Designing an antibody against a glyoxalase-like domain

A proline stands in a loop of this glyoxalase-like domain-containing protein from Actinomycetes, offering a rigid, nonpolar ring and a backbone carbonyl that can accept a hydrogen bond. The site around it takes in alanine-rich helices and short stretches of strand. The binder was an antibody Fv, numbered here sequentially along each chain. All structures and effects on binding were computed, and none was measured.

Target sequence: MSAARFKDLCLDAADHQALADWWCAALGYVRHEGEAPGDPSGPVPIVDPAGRGPMIWLNPVPEPKTVKNRLHFDVDGDTGALLAAGATLVRARGGDISWDVLADPEGNEFCCFAPEDD

Starting heavy and light chains: VH: EVQLVESGGGLVQPGGSLRLSCAASGFTFSSFNMNWVRQAPGKGLEWVSYINMLGGVIYYADSVKGRFTISRDNAKNSLYLQMNSLRAEDTAVYYCARQYVPSLLLPDDDKNAYWGQGTLVTVSS VL: DIVMTQSPLSLPVTPGEPASISCRSSQSYDPEILKLLFDWYLQKPGQSPQLLIYLGSERASGVPDRFSGSGSGTDFTLKISRVEAEDVGVYYCMQALNIATFGQGTRLEIK

Co-folded model of the target and the binder:
Amino acid sequence: MSAARFKDLCLDAADHQALADWWCAALGYVRHEGEAPGDPSGPVPIVDPAGRGPMIWLNPVPEPKTVKNRLHFDVDGDTGALLAAGATLVRARGGDISWDVLADPEGNEFCCFAPEDD
Amino acid sequence: EVQLVESGGGLVQPGGSLRLSCAASGFTFSSFNMNWVRQAPGKGLEWVSYINMLGGVIYYADSVKGRFTISRDNAKNSLYLQMNSLRAEDTAVYYCARQYVPSLLLPDDDKNAYWGQGTLVTVSS
Amino acid sequence: DIVMTQSPLSLPVTPGEPASISCRSSQSYDPEILKLLFDWYLQKPGQSPQLLIYLGSERASGVPDRFSGSGSGTDFTLKISRVEAEDVGVYYCMQALNIATFGQGTRLEIK
């Protein structure tokens, strides 16, 4: 038996409420049921309503991001739709990579893979 | 009604500094990426700087990098451009421009890019 | 460096006749995404620029249907089916991948 089991992801954010809404729109996630309006300064859990992806906590921190993250999300998705939603292209696919590197509204890098069509 | 109102332009000597402001109203400012664009007298449009919705990504044109600093304050619905070490070639009308992102966060309708009326910066001895 | 090349730079037109402005991007990337990042703007005399076409081909709100945008890959075209006096001004193409880049502008004038 391992000493730990993977549970949830946590994403630190300066504006965690706005970033939670952005990732909900991007991933098709929703805010966790039972998060009544209350303390807007508390962490915000978002969940995959299909139950397949991990819960993500948007945790408020005072500091902005300053350096490249060492942990990234990977998503299957439509780069054009994400750019239209306010993601920023950091590095276009081509050369030695077959995915796009995007950034969310707070500058967190993530990789976007085109879904395989069969 | 969407409004973008630039201010802070004026006459300044080379090497001087100015701070431009842009007051936004009539839309959810924090849902939009923002740009500064300038136009020298009798010339075309030149992009200056970009800042995304929550300020996490910032880009500058090579001609201003290291001298200009873009920032935003979403609580005050305001965009800023701090311009240092000004040069004669920085003389231009400076526009605040909203770059719209489509409907994932906004359910609807006014998705246009909007530009302010501009503020004139003149760098002259 | 990304360059946006407009042609022609000067476009005198008789009222009621069609006009066409082309723009070529030096960008190399997925052509469908490049189209999504491509805009046309009009700057009328004494005014700020206003959006005409976004997503390569979609008319902005309030833009008459005599304006149309088309393009694929790196080549984009703005057409005006019948030029009217109010169409006078400078037309700019713009593409915003990582940074925004404007074309040089096309001055449309009534002759």

In the starting model, heavy CDR-H2 lay against target Pro105 and Thr88, and heavy CDR-H3 touched target Ala84 and Ala85. The light chain covered the area around target Thr79 and Leu89. Each design was compared with the parent sequence, meaning the best one found up to that point.

1. Heavy V101G, in CDR-H3, was predicted to favor binding. Valine had only grazed target Ala84, and glycine did likewise, so the changes lay elsewhere. Heavy Leu104 gained packing against target Ala25 and heavy Tyr50 against target Thr88, while heavy Pro102 lost its packing on target Ala84 and light Tyr29 on target Leu89. Glycine's flexibility may have let the loop settle differently. The mutation joined the parent sequence.

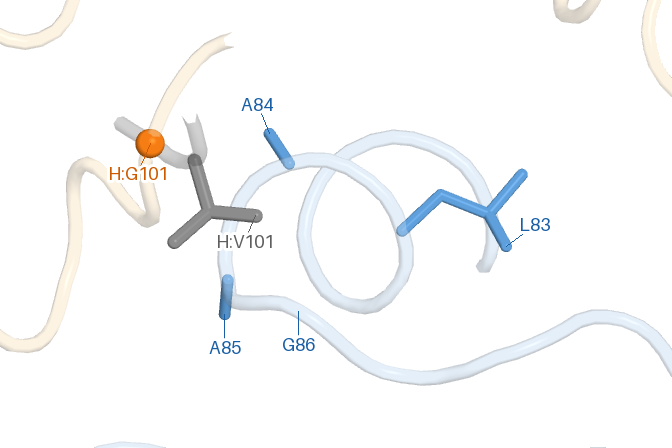
Heavy V101G near target Leu83, Ala84, Ala85 and Gly86, with the old side chain in gray, the new in orange and target residues in blue. Dashes in these pictures mark polar contacts in a single prediction; the text counts only contacts that most of the models share.

2. Heavy V57Q/L104M came out strongly negative for computed binding. In the parent sequence, Val57 of CDR-H2 had rested on target Thr88, and Leu104 of CDR-H3 on target Ala25 and Ala85. With a polar glutamine and a flexible methionine in their places, the antibody could not be positioned reliably. Neither mutation could be blamed individually, and both were dropped.

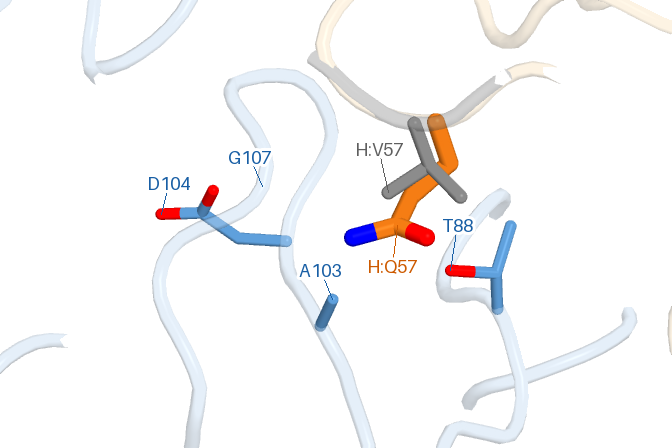
Heavy V57Q with target Thr88, Ala103, Asp104 and Gly107.

3. The predicted effect of heavy S103V, in CDR-H3, was neutral. Serine had formed a backbone-to-backbone hydrogen bond with target Ala84, and valine kept it, as suits a bond that involves neither side chain. Heavy Leu105 lost its packing against target Trp22, at no evident cost. Serine stayed.

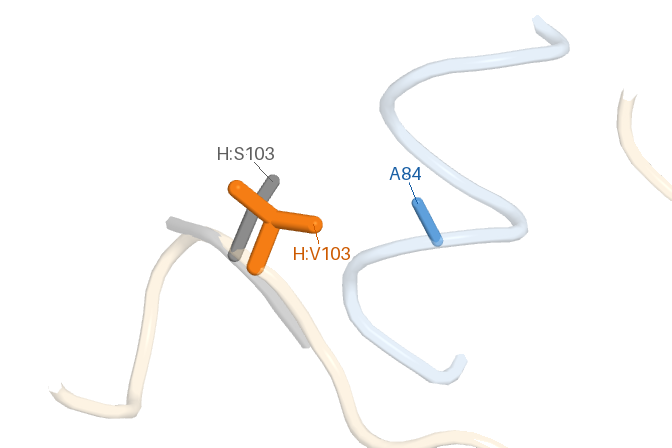
Heavy S103V beside target Ala84.

4. With light I33L, in CDR-L1, the modelled complex held together about as well as before. Isoleucine had packed against target Thr79, whereas leucine lay against target Ala92. The two side chains are equally large and similarly hydrophobic, and one nonpolar contact seems to have replaced another. The parent sequence kept isoleucine.

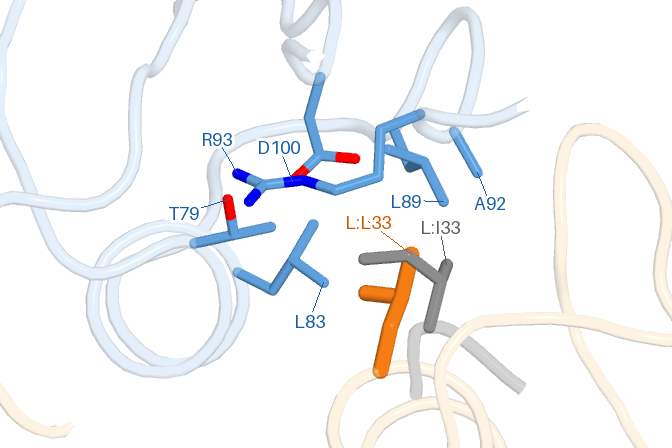
Light I33L among target Thr79, Leu83, Leu89, Ala92, Arg93 and Asp100.

5. Heavy V57H was predicted to strongly disfavor binding. Valine's compact hydrocarbon side chain had fitted against target Thr88, but histidine yielded no trustworthy arrangement of the complex. Its ring is both larger and more polar, and either property could have spoiled the fit. This showed that changing position 57 alone could upset the modelled interface, and the mutation was discarded.

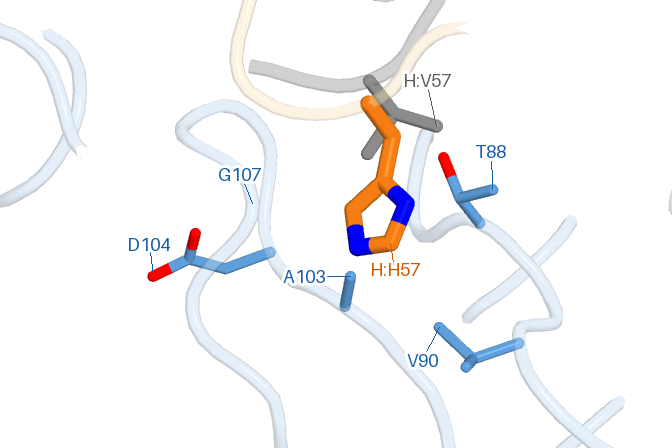
Heavy V57H near target Thr88, Val90, Ala103, Asp104 and Gly107.

6. Heavy N52T/L104F was positive for computed binding. In CDR-H2, threonine preserved asparagine's packing and backbone hydrogen bond at target Pro105 but gave up the bond to the backbone of target Asp104. In CDR-H3, leucine had packed on target Ala25 and Ala85, while phenylalanine only brushed target Ala81 and Ala85. Heavy Ser103 also lost its backbone bond to target Ala84. These contacts did not explain the gain, and neither mutation was tested alone. Both were carried forward.

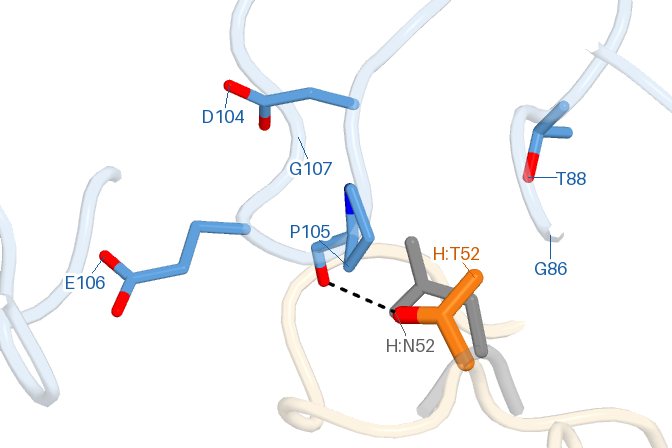
Heavy N52T with target Gly86, Thr88, Asp104, Pro105, Glu106 and Gly107.

7. The predicted effect of heavy G56S with light Y29W was severely detrimental. Heavy Gly56 in CDR-H2 had made a backbone hydrogen bond with target Pro105, and light Tyr29 in CDR-L1 had packed on target Ala92. The double mutant gave no dependable model of the complex. Both mutations added bulk, so crowding at either spot was plausible. Neither was kept.

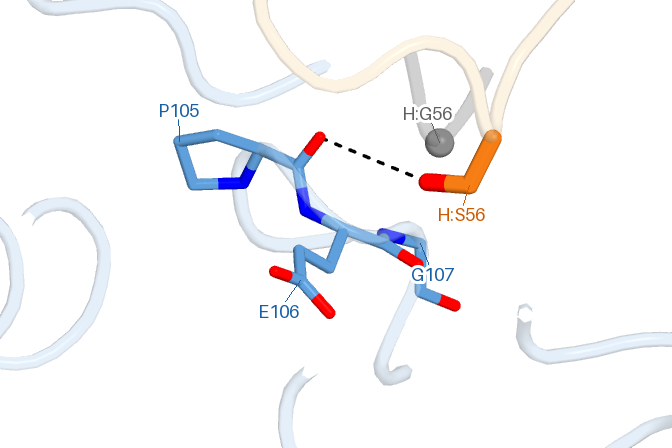
Heavy G56S next to target Pro105, Glu106 and Gly107.

8. Heavy P102L, in CDR-H3, left the predicted strength of the complex much as it was. Proline had packed on target Ala85. Leucine packed on target Ala84 and formed a backbone hydrogen bond with it, plausibly through the amide hydrogen that proline lacks. Light Asp30 gained contact with target Arg93, while heavy Leu105 lost its packing on target Ala25. Gains and losses apparently balanced, and proline remained.

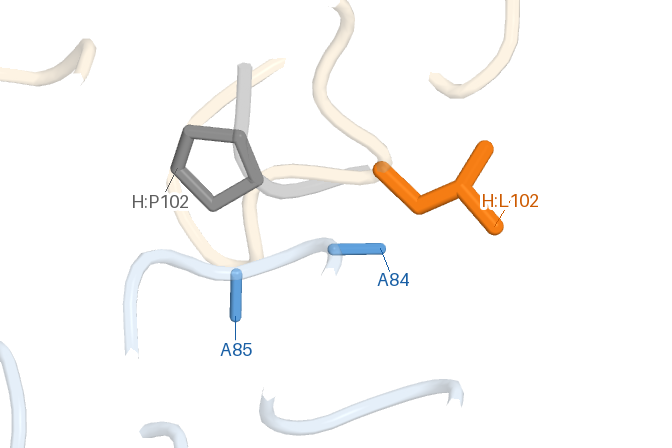
Heavy P102L beside target Ala84 and Ala85.

9. Heavy Y50Q, in CDR-H2, was predicted to disfavor binding. Tyrosine had hydrogen-bonded to target Thr88, whereas glutamine found no lasting contact with the target. Glutamine can form such bonds too, but it probably lacked the reach and rigidity of the aromatic side chain. Heavy Asn33 also lost its bond to the backbone of target Gly86, and a bond gained between light Tyr29 and target Asp100 did not compensate. Tyrosine was retained.

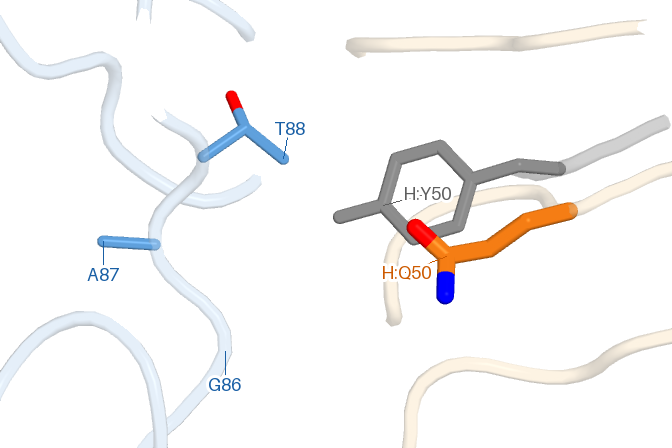
Heavy Y50Q near target Gly86, Ala87 and Thr88.

10. Light Y29A was positive for computed binding relative to the parent sequence. Tyrosine had packed against target Ala92, which alanine hardly reached. Its neighbors in CDR-L1 gained, however, as light Asp30 packed against target Arg93 and light Ile33 against target Asp100. Removing the ring may have let the loop sit more snugly, an idea compatible with the poor result of the earlier design that carried tryptophan here. Alanine entered the parent sequence.

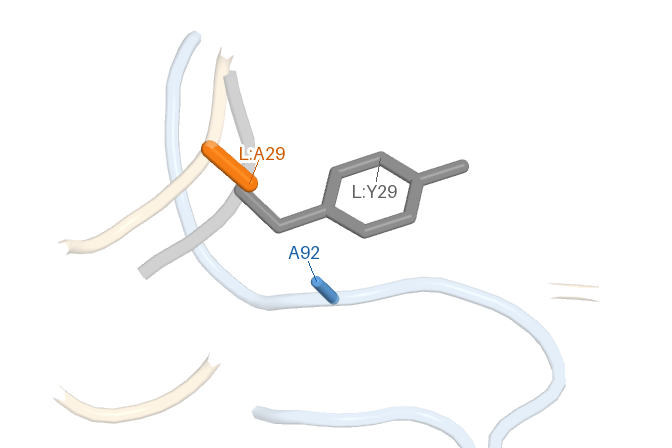
Light Y29A beside target Ala92, with the old binder laid onto the new pose.

11. The effect of heavy Q99R, at the base of CDR-H3, was predicted to be detrimental. Neither glutamine nor arginine touched the target consistently. Even so, light Ile33 lost its packing on target Arg93, and light Leu36 on target Thr79. The longer, charged side chain may have disturbed how the antibody's loops fitted together, though the contacts gave no direct cause. Glutamine stayed.

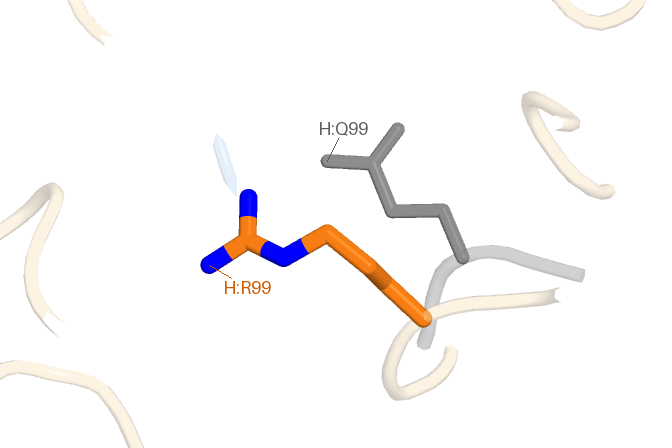
Heavy Q99R, with no target residue close enough to be drawn.

12. After heavy Y59W, in CDR-H2, the complex was expected to be about as stable as before. Both aromatic side chains packed against target Thr88, suggesting that either ring could cover it. Light Asn98 lost a hydrogen bond to the backbone of target Leu89. The larger ring brought no net benefit and was not adopted.

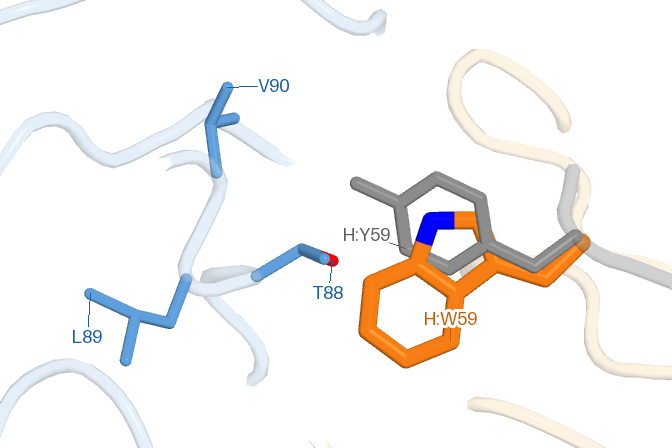
Heavy Y59W with target Thr88, Leu89 and Val90.

13. Heavy V57S was predicted to disfavor binding by a wide margin. Where valine had packed on target Thr88, serine merely skimmed target Thr88, Ala103, Asp104, Pro105 and Gly107. Heavy Tyr50 lost its hydrogen bond to target Thr88, and light Ile33 its packing on target Ala92 and Arg93. Because small serine fared badly, as had the designs with histidine and glutamine, excess bulk could not be the whole explanation. The position probably needed valine's nonpolar, branched shape, and valine was kept.

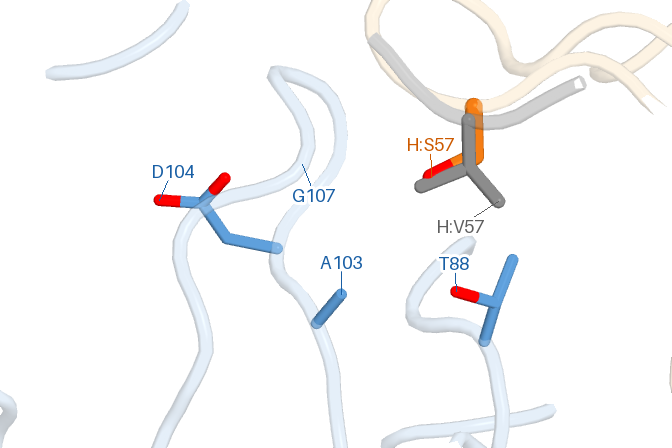
Heavy V57S among target Thr88, Ala103, Asp104 and Gly107.

14. Heavy P102L with light L36A was negative for computed binding. Heavy Leu102 again traded proline's contact with target Ala85 for packing and a backbone bond at target Ala84. In CDR-L1, light Leu36 had covered target Thr79 and Gly80, but alanine scarcely met the latter. Heavy Leu105 gained packing on target Asp21, and light Ile33 lost it on target Arg93. P102L alone had been neutral, which pointed to L36A, although that comparison used an earlier parent sequence. The pair was set aside.

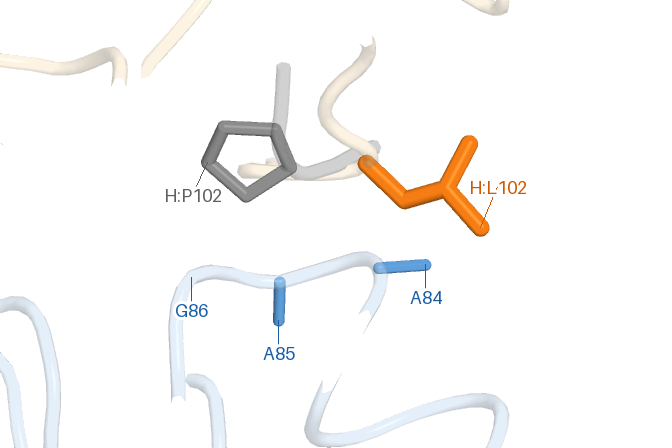
Heavy P102L near target Ala84, Ala85 and Gly86.

15. The predicted effect of heavy L54D, in CDR-H2, was sharply detrimental. Leucine had nestled among target Ala18, Leu19, Pro105 and Glu106, bridging a helix and the proline's loop. With aspartate, no convincing complex emerged. A carboxylate would be costly to bury against this largely nonpolar surface and might also be repelled by target Glu106. Leucine remained.

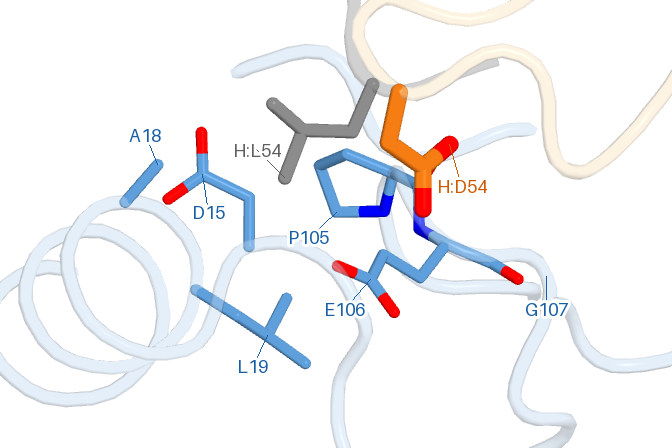
Heavy L54D laid onto the earlier design's pose, with target Asp15, Ala18, Leu19, Pro105, Glu106 and Gly107.

16. With heavy F104W, the modelled complex stayed about as strong as before. In the current parent sequence, phenylalanine packed against target Ala25, Ala26 and Ala85, and tryptophan covered the same residues. These small side chains seem to form a shallow surface with room for either ring but little more for the larger one to gain. Phenylalanine was kept.

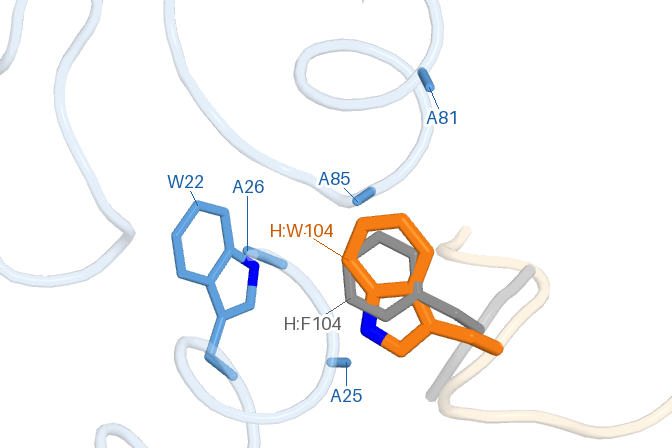
Heavy F104W with target Trp22, Ala25, Ala26, Ala81 and Ala85.

17. Heavy G56L was predicted to strongly disfavor binding. Glycine had joined its backbone to that of target Pro105 through a hydrogen bond, and with leucine the antibody had no reliable placement. The earlier design with serine here had behaved similarly, albeit with a second mutation. This turn of CDR-H2 may need glycine's backbone freedom, or may leave no room for a side chain. The parent sequence was unchanged.

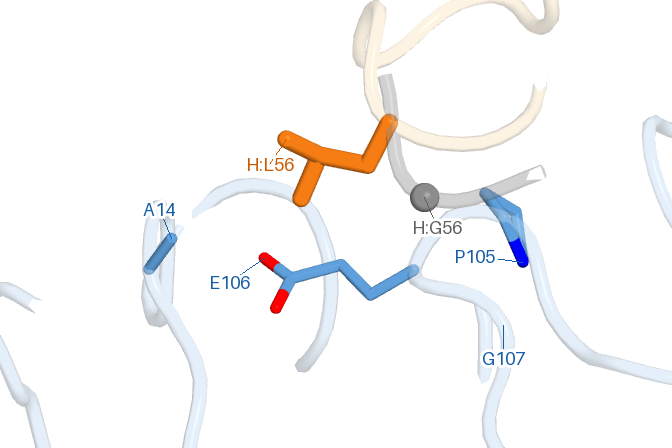
Heavy G56L near target Ala14, Pro105, Glu106 and Gly107.

The best design overall was that of step 10, combining heavy N52T/V101G/L104F with light Y29A. Its interface was modelled with confidence, and it was predicted to bind far better than the starting antibody.

Final heavy and light chains: VH: EVQLVESGGGLVQPGGSLRLSCAASGFTFSSFNMNWVRQAPGKGLEWVSYITMLGGVIYYADSVKGRFTISRDNAKNSLYLQMNSLRAEDTAVYYCARQYGPSFLLPDDDKNAYWGQGTLVTVSS VL: DIVMTQSPLSLPVTPGEPASISCRSSQSADPEILKLLFDWYLQKPGQSPQLLIYLGSERASGVPDRFSGSGSGTDFTLKISRVEAEDVGVYYCMQALNIATFGQGTRLEIK

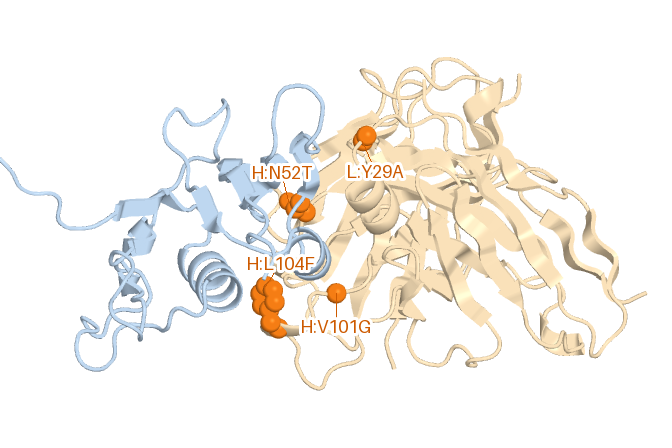
The whole final complex, with the target in pale blue, the binder in pale orange and side chains that differ from the start as orange spheres.

The predictions favored a close fit of CDR-H2 around target Pro105 and Thr88. That meant a hydrophobic leucine at heavy 54, glycine at heavy 56, a compact nonpolar valine at heavy 57, and tyrosine at heavy 50 to hydrogen-bond with target Thr88. Heavy Thr52 and Met53 also lay against the proline, and heavy 59 accepted either aromatic residue tried. In CDR-H3, the models favored glycine at heavy 101 and accommodated phenylalanine or tryptophan at heavy 104, over the target's alanines.

On the light chain, they preferred alanine to tyrosine at position 29, with hydrophobic residues at 33 and probably 36. The final model also had a salt bridge from light Glu32 to target Arg93, and hydrogen bonds from light Asn98 to the backbone of target Leu89 and Val90, though neither light residue was mutated. The predictions argued most strongly against a negative charge at heavy 54, added bulk at heavy 56 and polar residues at heavy 57, and more moderately against glutamine at heavy 50 or arginine at heavy 99.